User: How does this 84-residue minibinder sit on its target, a NIPSNAP domain-containing protein?

Target: MITCVVDYVIDPAKLPDFERFAAAWMRLVQREGGIHHGYFLPAEGASDEARALFSFESLAAYERYRTLFGVDPDFIEADKIRDESGCVVRYRRTFMRPLLPDDEEG

Starting design: GKSLREIVAEYAPRFQVAIDANDNQAVAKLHDEFDSEVRRALGDDLKEIQLTEDFDAHGKATSGIRVVVVRSTGERVVLDVRKQ

Co-folded model of the target and the binder:
């Protein structure tokens, strides 16, 4: 299993738009067989930083999911939230190996 | 078998071609192959492999990729391929 960690720089004035963007993307990841661990929004500290974590069974599974970007209507609609609002300034994507609690999944 | 340095030298130009072409699937395939080669070469000496990519406000990759191999000793070997 591989975890995608996304570090966002956001426009704090557009946090409600970012929340709508995040909600859409959590559904898309789950639709495509991924496990979304959540979006983490500003609370204490920097007002312009957010983070998302989600996992796929492999990088190959992630890249199959990536083939929908710019093609699938629901992915296009989710991207419109970001592109039209300007809620995301930039972001960094890092693939990491998860080390999770000892609970069994599924 | 190949050393980690030899594996990095072999893969860097292949990553460069894929990055310059904006070919995300080729990058993912190269990453999987590189990961497998490094795990085979290092075995228990491998602590982790990380791939990082930066994006602009519209989801366009801006700086290329950075792959970091961390050995069990803490030594870090970096494959850093900048997009032109």
């Amino acid at each position: 299993m591989i975890t995608c960690v996304v570090d966002y720089v956001i426009d704090p004035a557009k946090l409600p738009d970012f929340e709508r963007f995040a909600a859409a993307w959590m559904r898309l990841v789950q639709r495509e067989g991924g496990i979304h661990h959540g979006y983490f929004l500003p609370a204490e500290g920097a007002s312009d930083e957010a983070r998302a974590l989600f996992s796929f069974e492999s990088l190959a599974a992630y890249e199959r999911y990536r083939t929908l970007f710019g093609v699938d209507p629901d992915f296009i609609e989710a991207d419109k939230i970001r592109d039209e609002s300007g809620c995301v300034v930039r972001y960094r994507r890092t693939f990491m190996r998860p080390l999770l609690p000892d609970d069994e999944e599924g | 078998g190949k050393s980690l340095r030899e594996i990095v030298a072999e893969y860097a130009p292949r990553f460069q071609v894929a990055i310059d072409a904006n070919d995300n699937q080729a990058v993912a395939k190269l990453h999987d192959e590189f990961d497998s080669e490094v795990r085979r070469a290092l075995g228990d000496d491998l602590k982790e492999i990380q791939l990082t990519e930066d994006f602009d406000a519209h989801g366009k990759a801006t700086s290329g990729i950075r792959v970091v191999v961390v050995r069990s000793t803490g030594e870090r070997v970096v494959l850093d391929v900048r997009k032109q």

Reply: The binder's first strand pairs with a target strand, with backbone hydrogen bonds from binder L51, E53 and F55 to target F95, R93 and Y91. The following loop reaches target V89, R82 and D83, while the binder's second helix rests against target L59 and E63. All structures and binding effects here are computed predictions, not experimental measurements.

User: The first step is H31Y, L51Y and G59Y. Binder H31 rests on target L59, L51 pairs with F95, and G59 grazes R82 and Y91. What happens?

Reply: Predicted affinity decreases, and no reliable pose emerges. Three tyrosines may crowd the interface, but their effects cannot be separated.

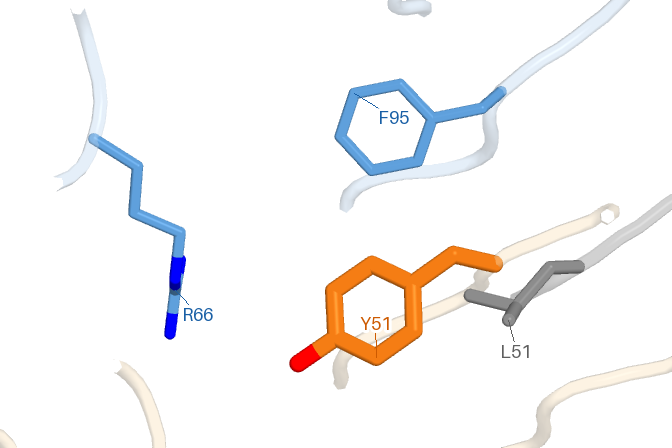
L51Y near target R66 and F95, with the old side chain gray, the new one orange and target residues blue. The close-ups each come from a single predicted structure, whose polar contacts are dashed; some don't hold up in repeat predictions, and the text doesn't count them.

User: What about Q25M, Q50I and D54P? Binder Q25 brushes target E63 and T67, Q50 brushes F95 and M96, and D54 forms a salt bridge with R92.

Reply: This ranks far lower than the start, with no dependable pose. Proline removes the charge and may distort the pairing strand.

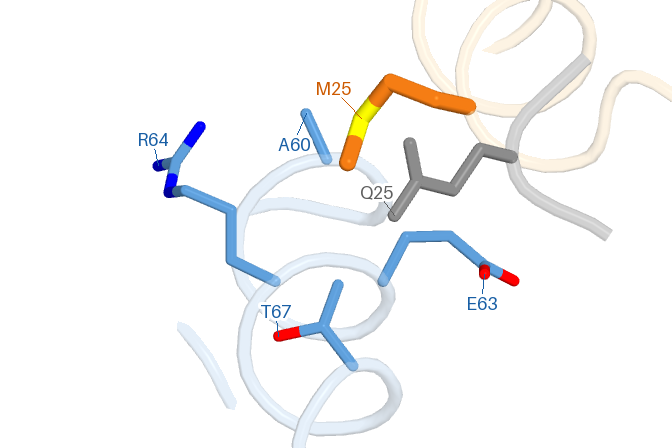
Q25M beside target A60, E63, R64 and T67.

User: And K60N alone, at a binder loop position with no stable target contact?

Reply: It is predicted to weaken binding. The binder's placement becomes uncertain, and the contacts offer no explanation.

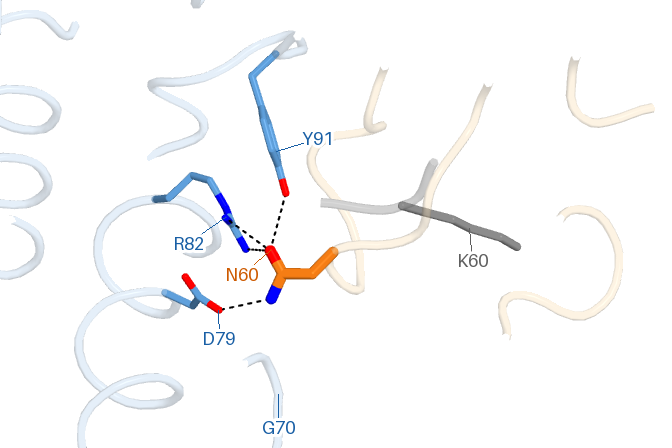
K60N with target G70, D79, R82 and Y91.

User: What does D32N do? Binder D32, on the second helix, lies against target L59.

Reply: Predicted affinity increases, making this the working design. N32 keeps target L59, adds A60 and hydrogen-bonds to E63, while binder A28 and K29 gain contacts with target Y62 and E63, respectively. A neutral amide probably suits this spot because it can donate a hydrogen bond to a glutamate that aspartate would repel.

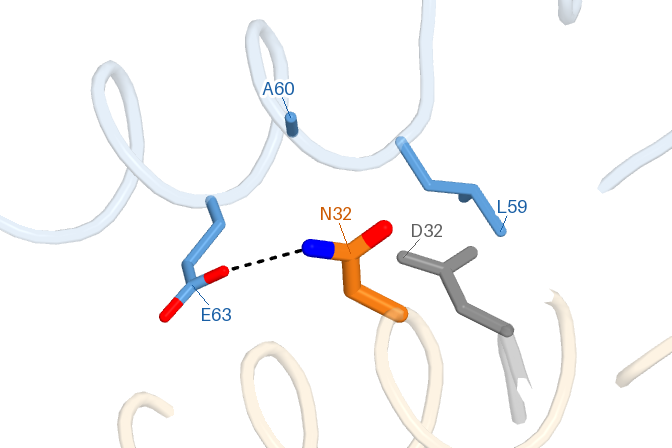
D32N with target L59, A60 and E63.

User: Next come H31F, L51F, D54S and F55Y. Binder H31 touches target L59 and F95, while L51, D54 and F55 line up along target F95, R92 and Y91.

Reply: The result ranks far below the working design and cannot be placed reliably. Larger rings and a missing salt bridge could both contribute.

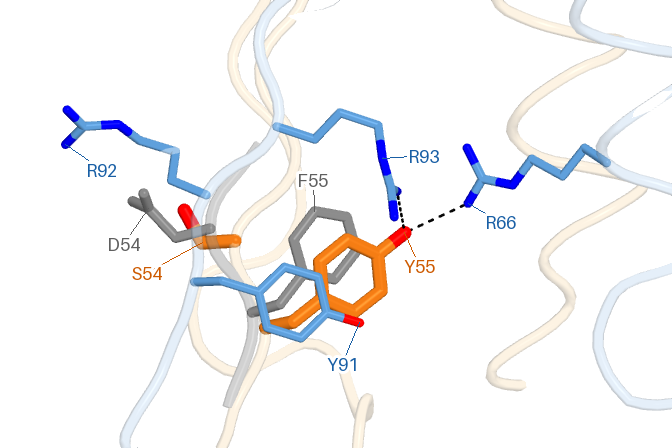
F55Y and D54S with target R66, Y91, R92 and R93.

User: How about N32S, L51V, F55Y and G64S? Binder N32 bonds to target E63, L51 and F55 pair with the target strand, and G64 has no regular partner.

Reply: Predicted affinity decreases sharply, leaving the pose unresolved. Serine may be too short to replace the N32 hydrogen bond, though it is only one of four changes.

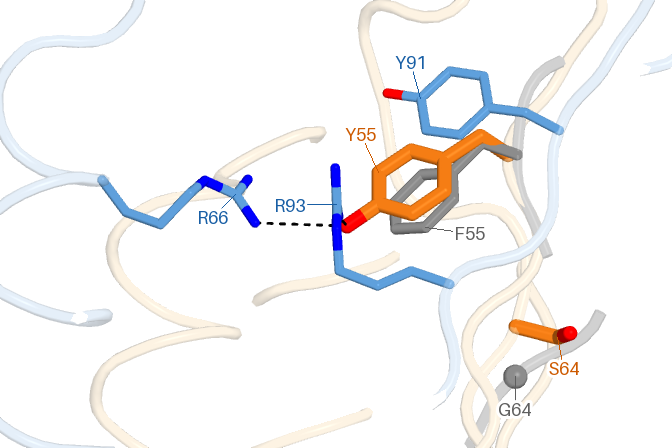
F55Y and G64S with target R66, Y91 and R93.

User: And Q25E, D35Q, F55Y and D56G? Binder Q25 bonds to the backbone of target R66, D35 touches L59, F55 covers Y91 and R93, and D56 skims V89 through Y91.

Reply: These are predicted to weaken binding greatly, without a trustworthy pose. Glycine might loosen the loop, and E25 might repel target E63.

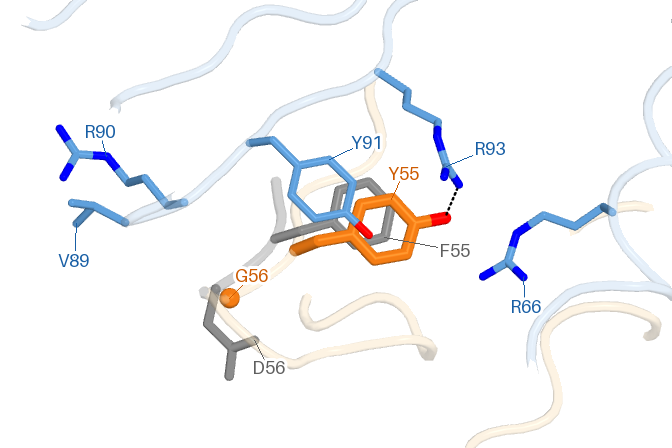
F55Y and D56G with target R66, V89, R90, Y91 and R93.

User: What about D35N, A57S and A61S? Binder D35 touches target L59, A57 bonds through its backbone to V89 and R82, and A61 makes no lasting contact.

Reply: Predicted affinity is essentially unchanged, so the working design stays. N35 and S57 keep target L59 and V89, although binder 57 loses its bond to R82 and H58 trades its D83 bond for packing. These modest substitutions seem tolerated together.

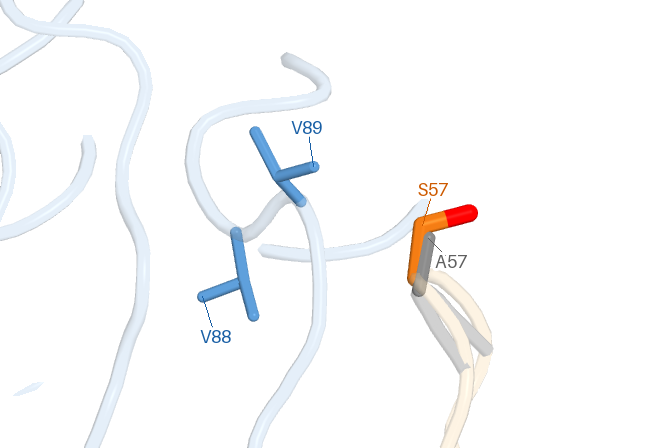
A57S beside target V88 and V89.

User: Next are Q25M, K29M, Q50A and D54E. The old residues contact target R66, E63, T94 and R92, respectively.

Reply: This ranks lower. M25 rests on target T67 and M29 stays on E63, but A50 only grazes the strand and E54 meets R92 without a salt bridge. The helix also loses contacts with target Y62 and A60. These losses probably outweigh what the methionines add.

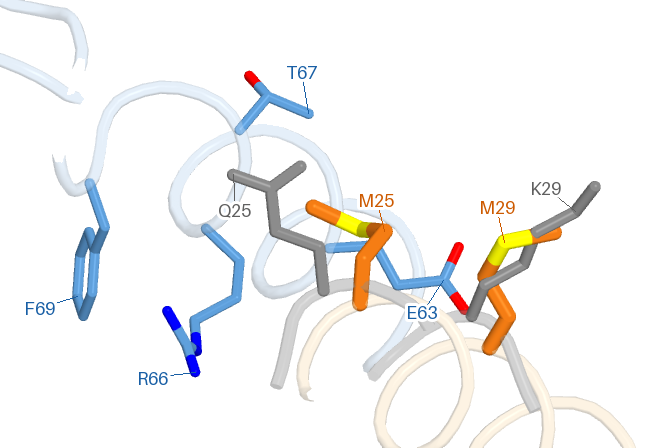
Q25M and K29M with target E63, R66, T67 and F69.

User: And N32Q, D35I and E53D? Binder N32 bonds to target E63, D35 touches L59, and E53 holds R93 by backbone pairing and a salt bridge.

Reply: Predicted affinity decreases steeply, and no pose is convincing. N32Q and E53D keep their functional groups but change their reach, which may misalign the polar contacts.

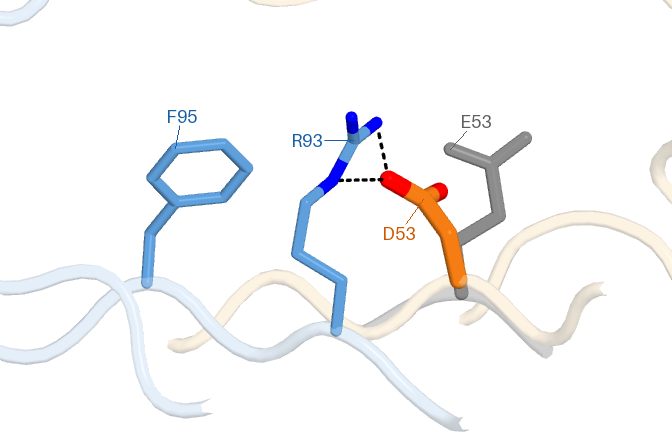
E53D with target R93 and F95.

User: What of N32E, L51V, T52S and F55Y? Binder N32 and T52 hydrogen-bond to target E63 and T94, while L51 and F55 pair with F95 and Y91.

Reply: The set is predicted to weaken binding. Strand pairing survives and Y55 bonds to target R66, but S52 loses the T94 bond and E32 hardly reaches the target helix. Repulsion from target E63 would fit the earlier preference for asparagine over aspartate.

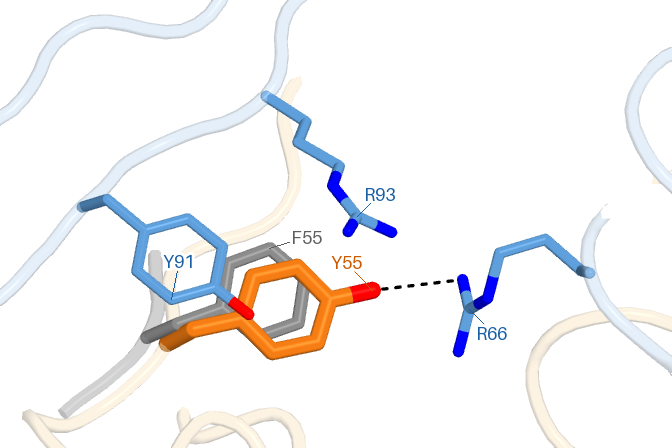
F55Y with target R66, Y91 and R93.

User: How do H31S, Q50M, F55V and A57L fare? Binder H31 contacts target L59 and F95, Q50 meets T94, F55 covers Y91 and R93, and A57 bonds to V89 and R82.

Reply: They rank far lower, with no settled pose. Shrinking two ring side chains plausibly removes useful packing.

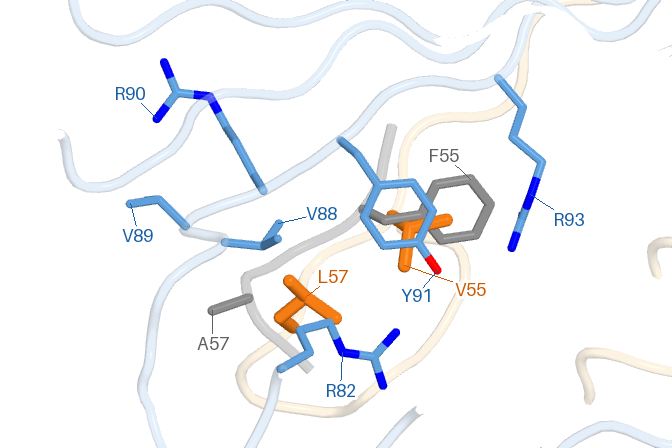
A57L and F55V with target R82, V88, V89, R90, Y91 and R93.

User: And K29F, L51Q and F55A? Binder K29 lies against target E63, L51 against F95, and F55 against Y91 and R93.

Reply: Predicted affinity decreases greatly, and the placement is unreliable. The strand probably misses its hydrophobic surface, and the helix also gives up a positive charge beside target E63.

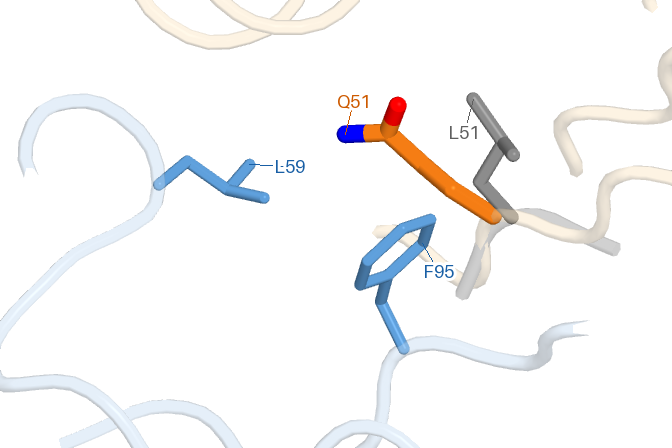
L51Q with target L59 and F95.

User: Next are K29R, L51V, K60N and A61S. Binder K29 touches target E63 and L51 pairs with F95, while neither loop residue has a consistent partner.

Reply: This ranks higher, and all four enter the working design. R29 stays on target E63 and V51 on F95, though without the backbone bond. Binder T52 trades its bond to target T94 for packing, and contacts from binder A28 and Q50 are lost, so the contacts do not explain the gain. K60N ranks lower alone, so its effect is either outweighed or dependent on context.

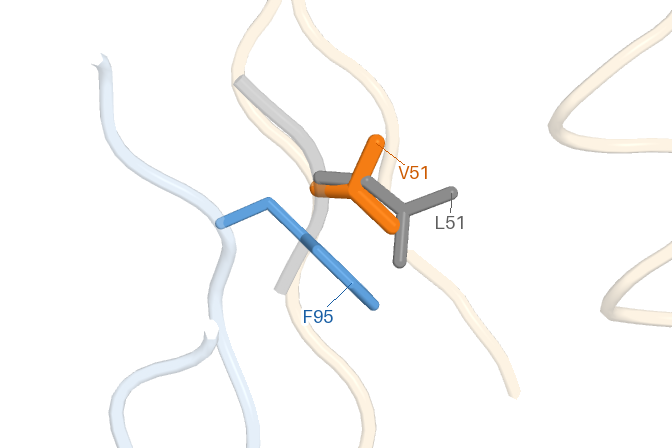
L51V beside target F95.

User: What if R29K, V51L and N60K come with T62G? Binder R29 and V51 touch target E63 and F95, while N60 and T62 have no stable contacts.

Reply: Predicted affinity decreases sharply. L51 regains its backbone bond and binder E53 bridges to target R66, but contacts with target A60, T94 and R82 are lost. Both the reversions and a more flexible loop may contribute.

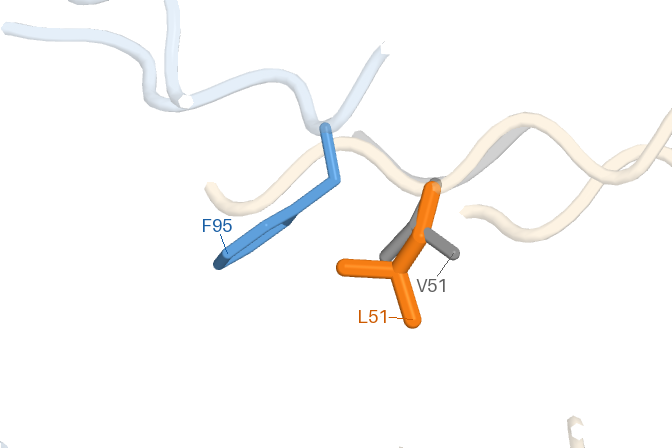
V51L beside target F95.

User: And P13K with T62P? Neither binder residue, in the first helix and the loop respectively, holds onto the target.

Reply: The pair is predicted to strengthen binding and is carried forward. K13 makes no lasting contact and P62 only grazes target R66. However, binder N24 now reaches target R66 and F69, and E53 bridges to R66, while some contacts with target A60 and R82 disappear. Removing a helix proline or stiffening the loop could favor this arrangement.

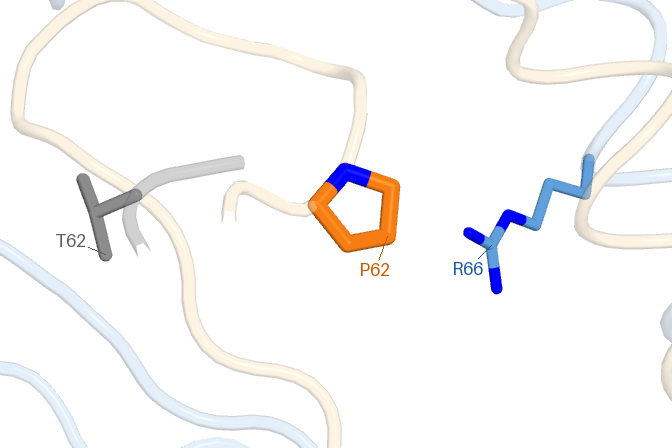
T62P near target R66, with the old binder laid onto the new pose.

User: What about L30A, E48F and G64S? They sit in the binder's second helix, first strand and second strand, all without regular target contact.

Reply: Predicted affinity increases, and all three join the working design. None engages the target, but binder Q50 and V51 gain hydrogen bonds to the backbone of target F95, while N24 loses its bond to the R66 backbone and T52 leaves T94. The benefit is probably indirect, perhaps through how the strand is seated.

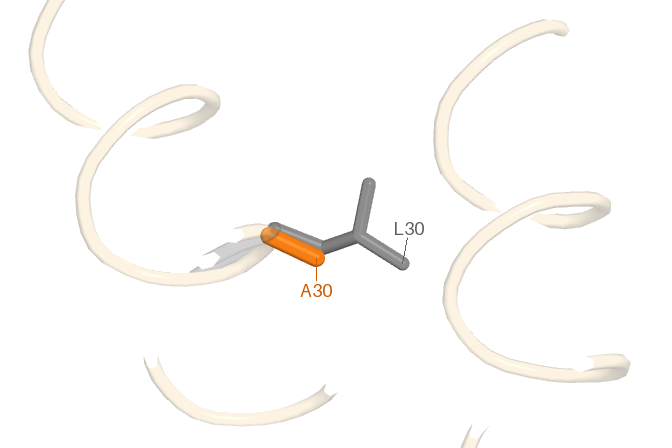
L30A, with no target residue close enough to draw.

User: And Q50R with H58N? Binder Q50 touches target T94 and bonds to the F95 backbone, while H58 bonds to the backbone of target D83.

Reply: The pair ranks lower. R50 loses its hold on the target, and N58 touches D83 without the hydrogen bond. Either loss could be responsible.

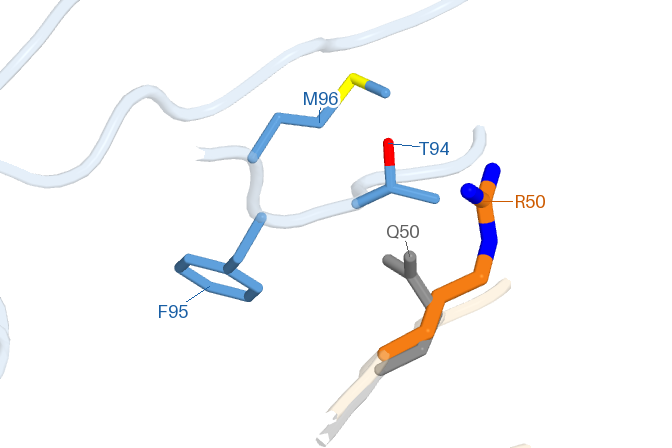
Q50R with target T94, F95 and M96.

User: How about Q25H, A28N and E53Y? Binder Q25 touches target T67, A28 sits against E63 and R66, and E53 bridges to R66 and R93.

Reply: These are predicted to weaken binding greatly. H25 keeps target T67, N28 keeps only R66, and Y53 preserves strand pairing but loses both salt bridges. Binder N24 also loses packing, although N60 gains hydrogen bonds. Removing the acid between two arginines is a likely cause, though it is not isolated.

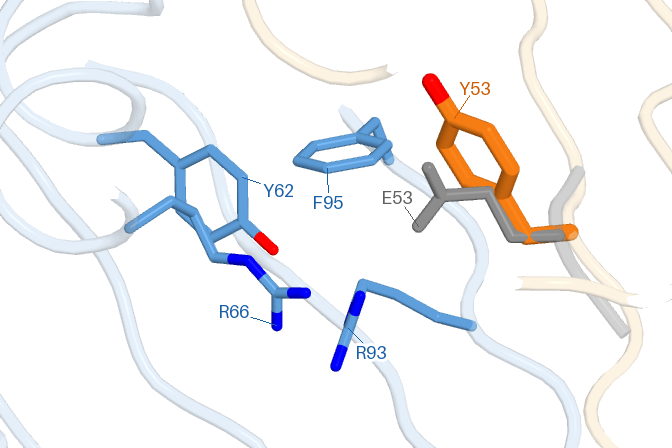
E53Y with target Y62, R66, R93 and F95.

User: Which design comes out best, and what does this target want?

Reply: The best combines P13K, K29R, L30A, D32N, E48F, L51V, K60N, A61S, T62P and G64S. It ranks far higher than the start, and its interface is predicted with confidence.

Final design: GKSLREIVAEYAKRFQVAIDANDNQAVARAHNEFDSEVRRALGDDLKFIQVTEDFDAHGNSPSSIRVVVVRSTGERVVLDVRKQ

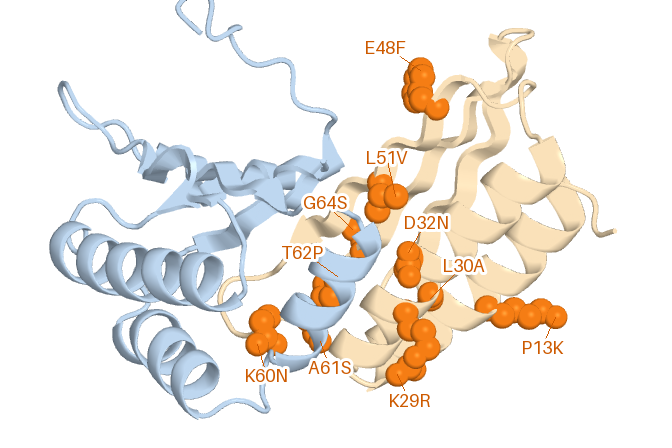
The final complex, with the target pale blue, the binder pale orange and side chains that differ from the start as orange spheres.

The predictions favor a binder strand paired with target Y91, R93 and F95. It carries valine or leucine at 51, glutamate at 53 for target R66 and R93, aspartate at 54 for R92, and phenylalanine at 55. Beyond it, a small residue at 57 pairs with target V89, and binder H58, G59 and N60 hydrogen-bond around target D79, R82 and D83.

On the binder helix, the clearest preference is asparagine at 32, facing target E63. The favored design also keeps a small A28, a basic residue at 29, and H31 against target L59 and F95. Positions outside the interface appear to matter too.

The predictions disfavor an acid at 32, aromatic or polar residues at 51, and replacing H31, E53, D54 or F55. Apart from aspartate at 32, those warnings rest on combined substitutions, so each is tentative.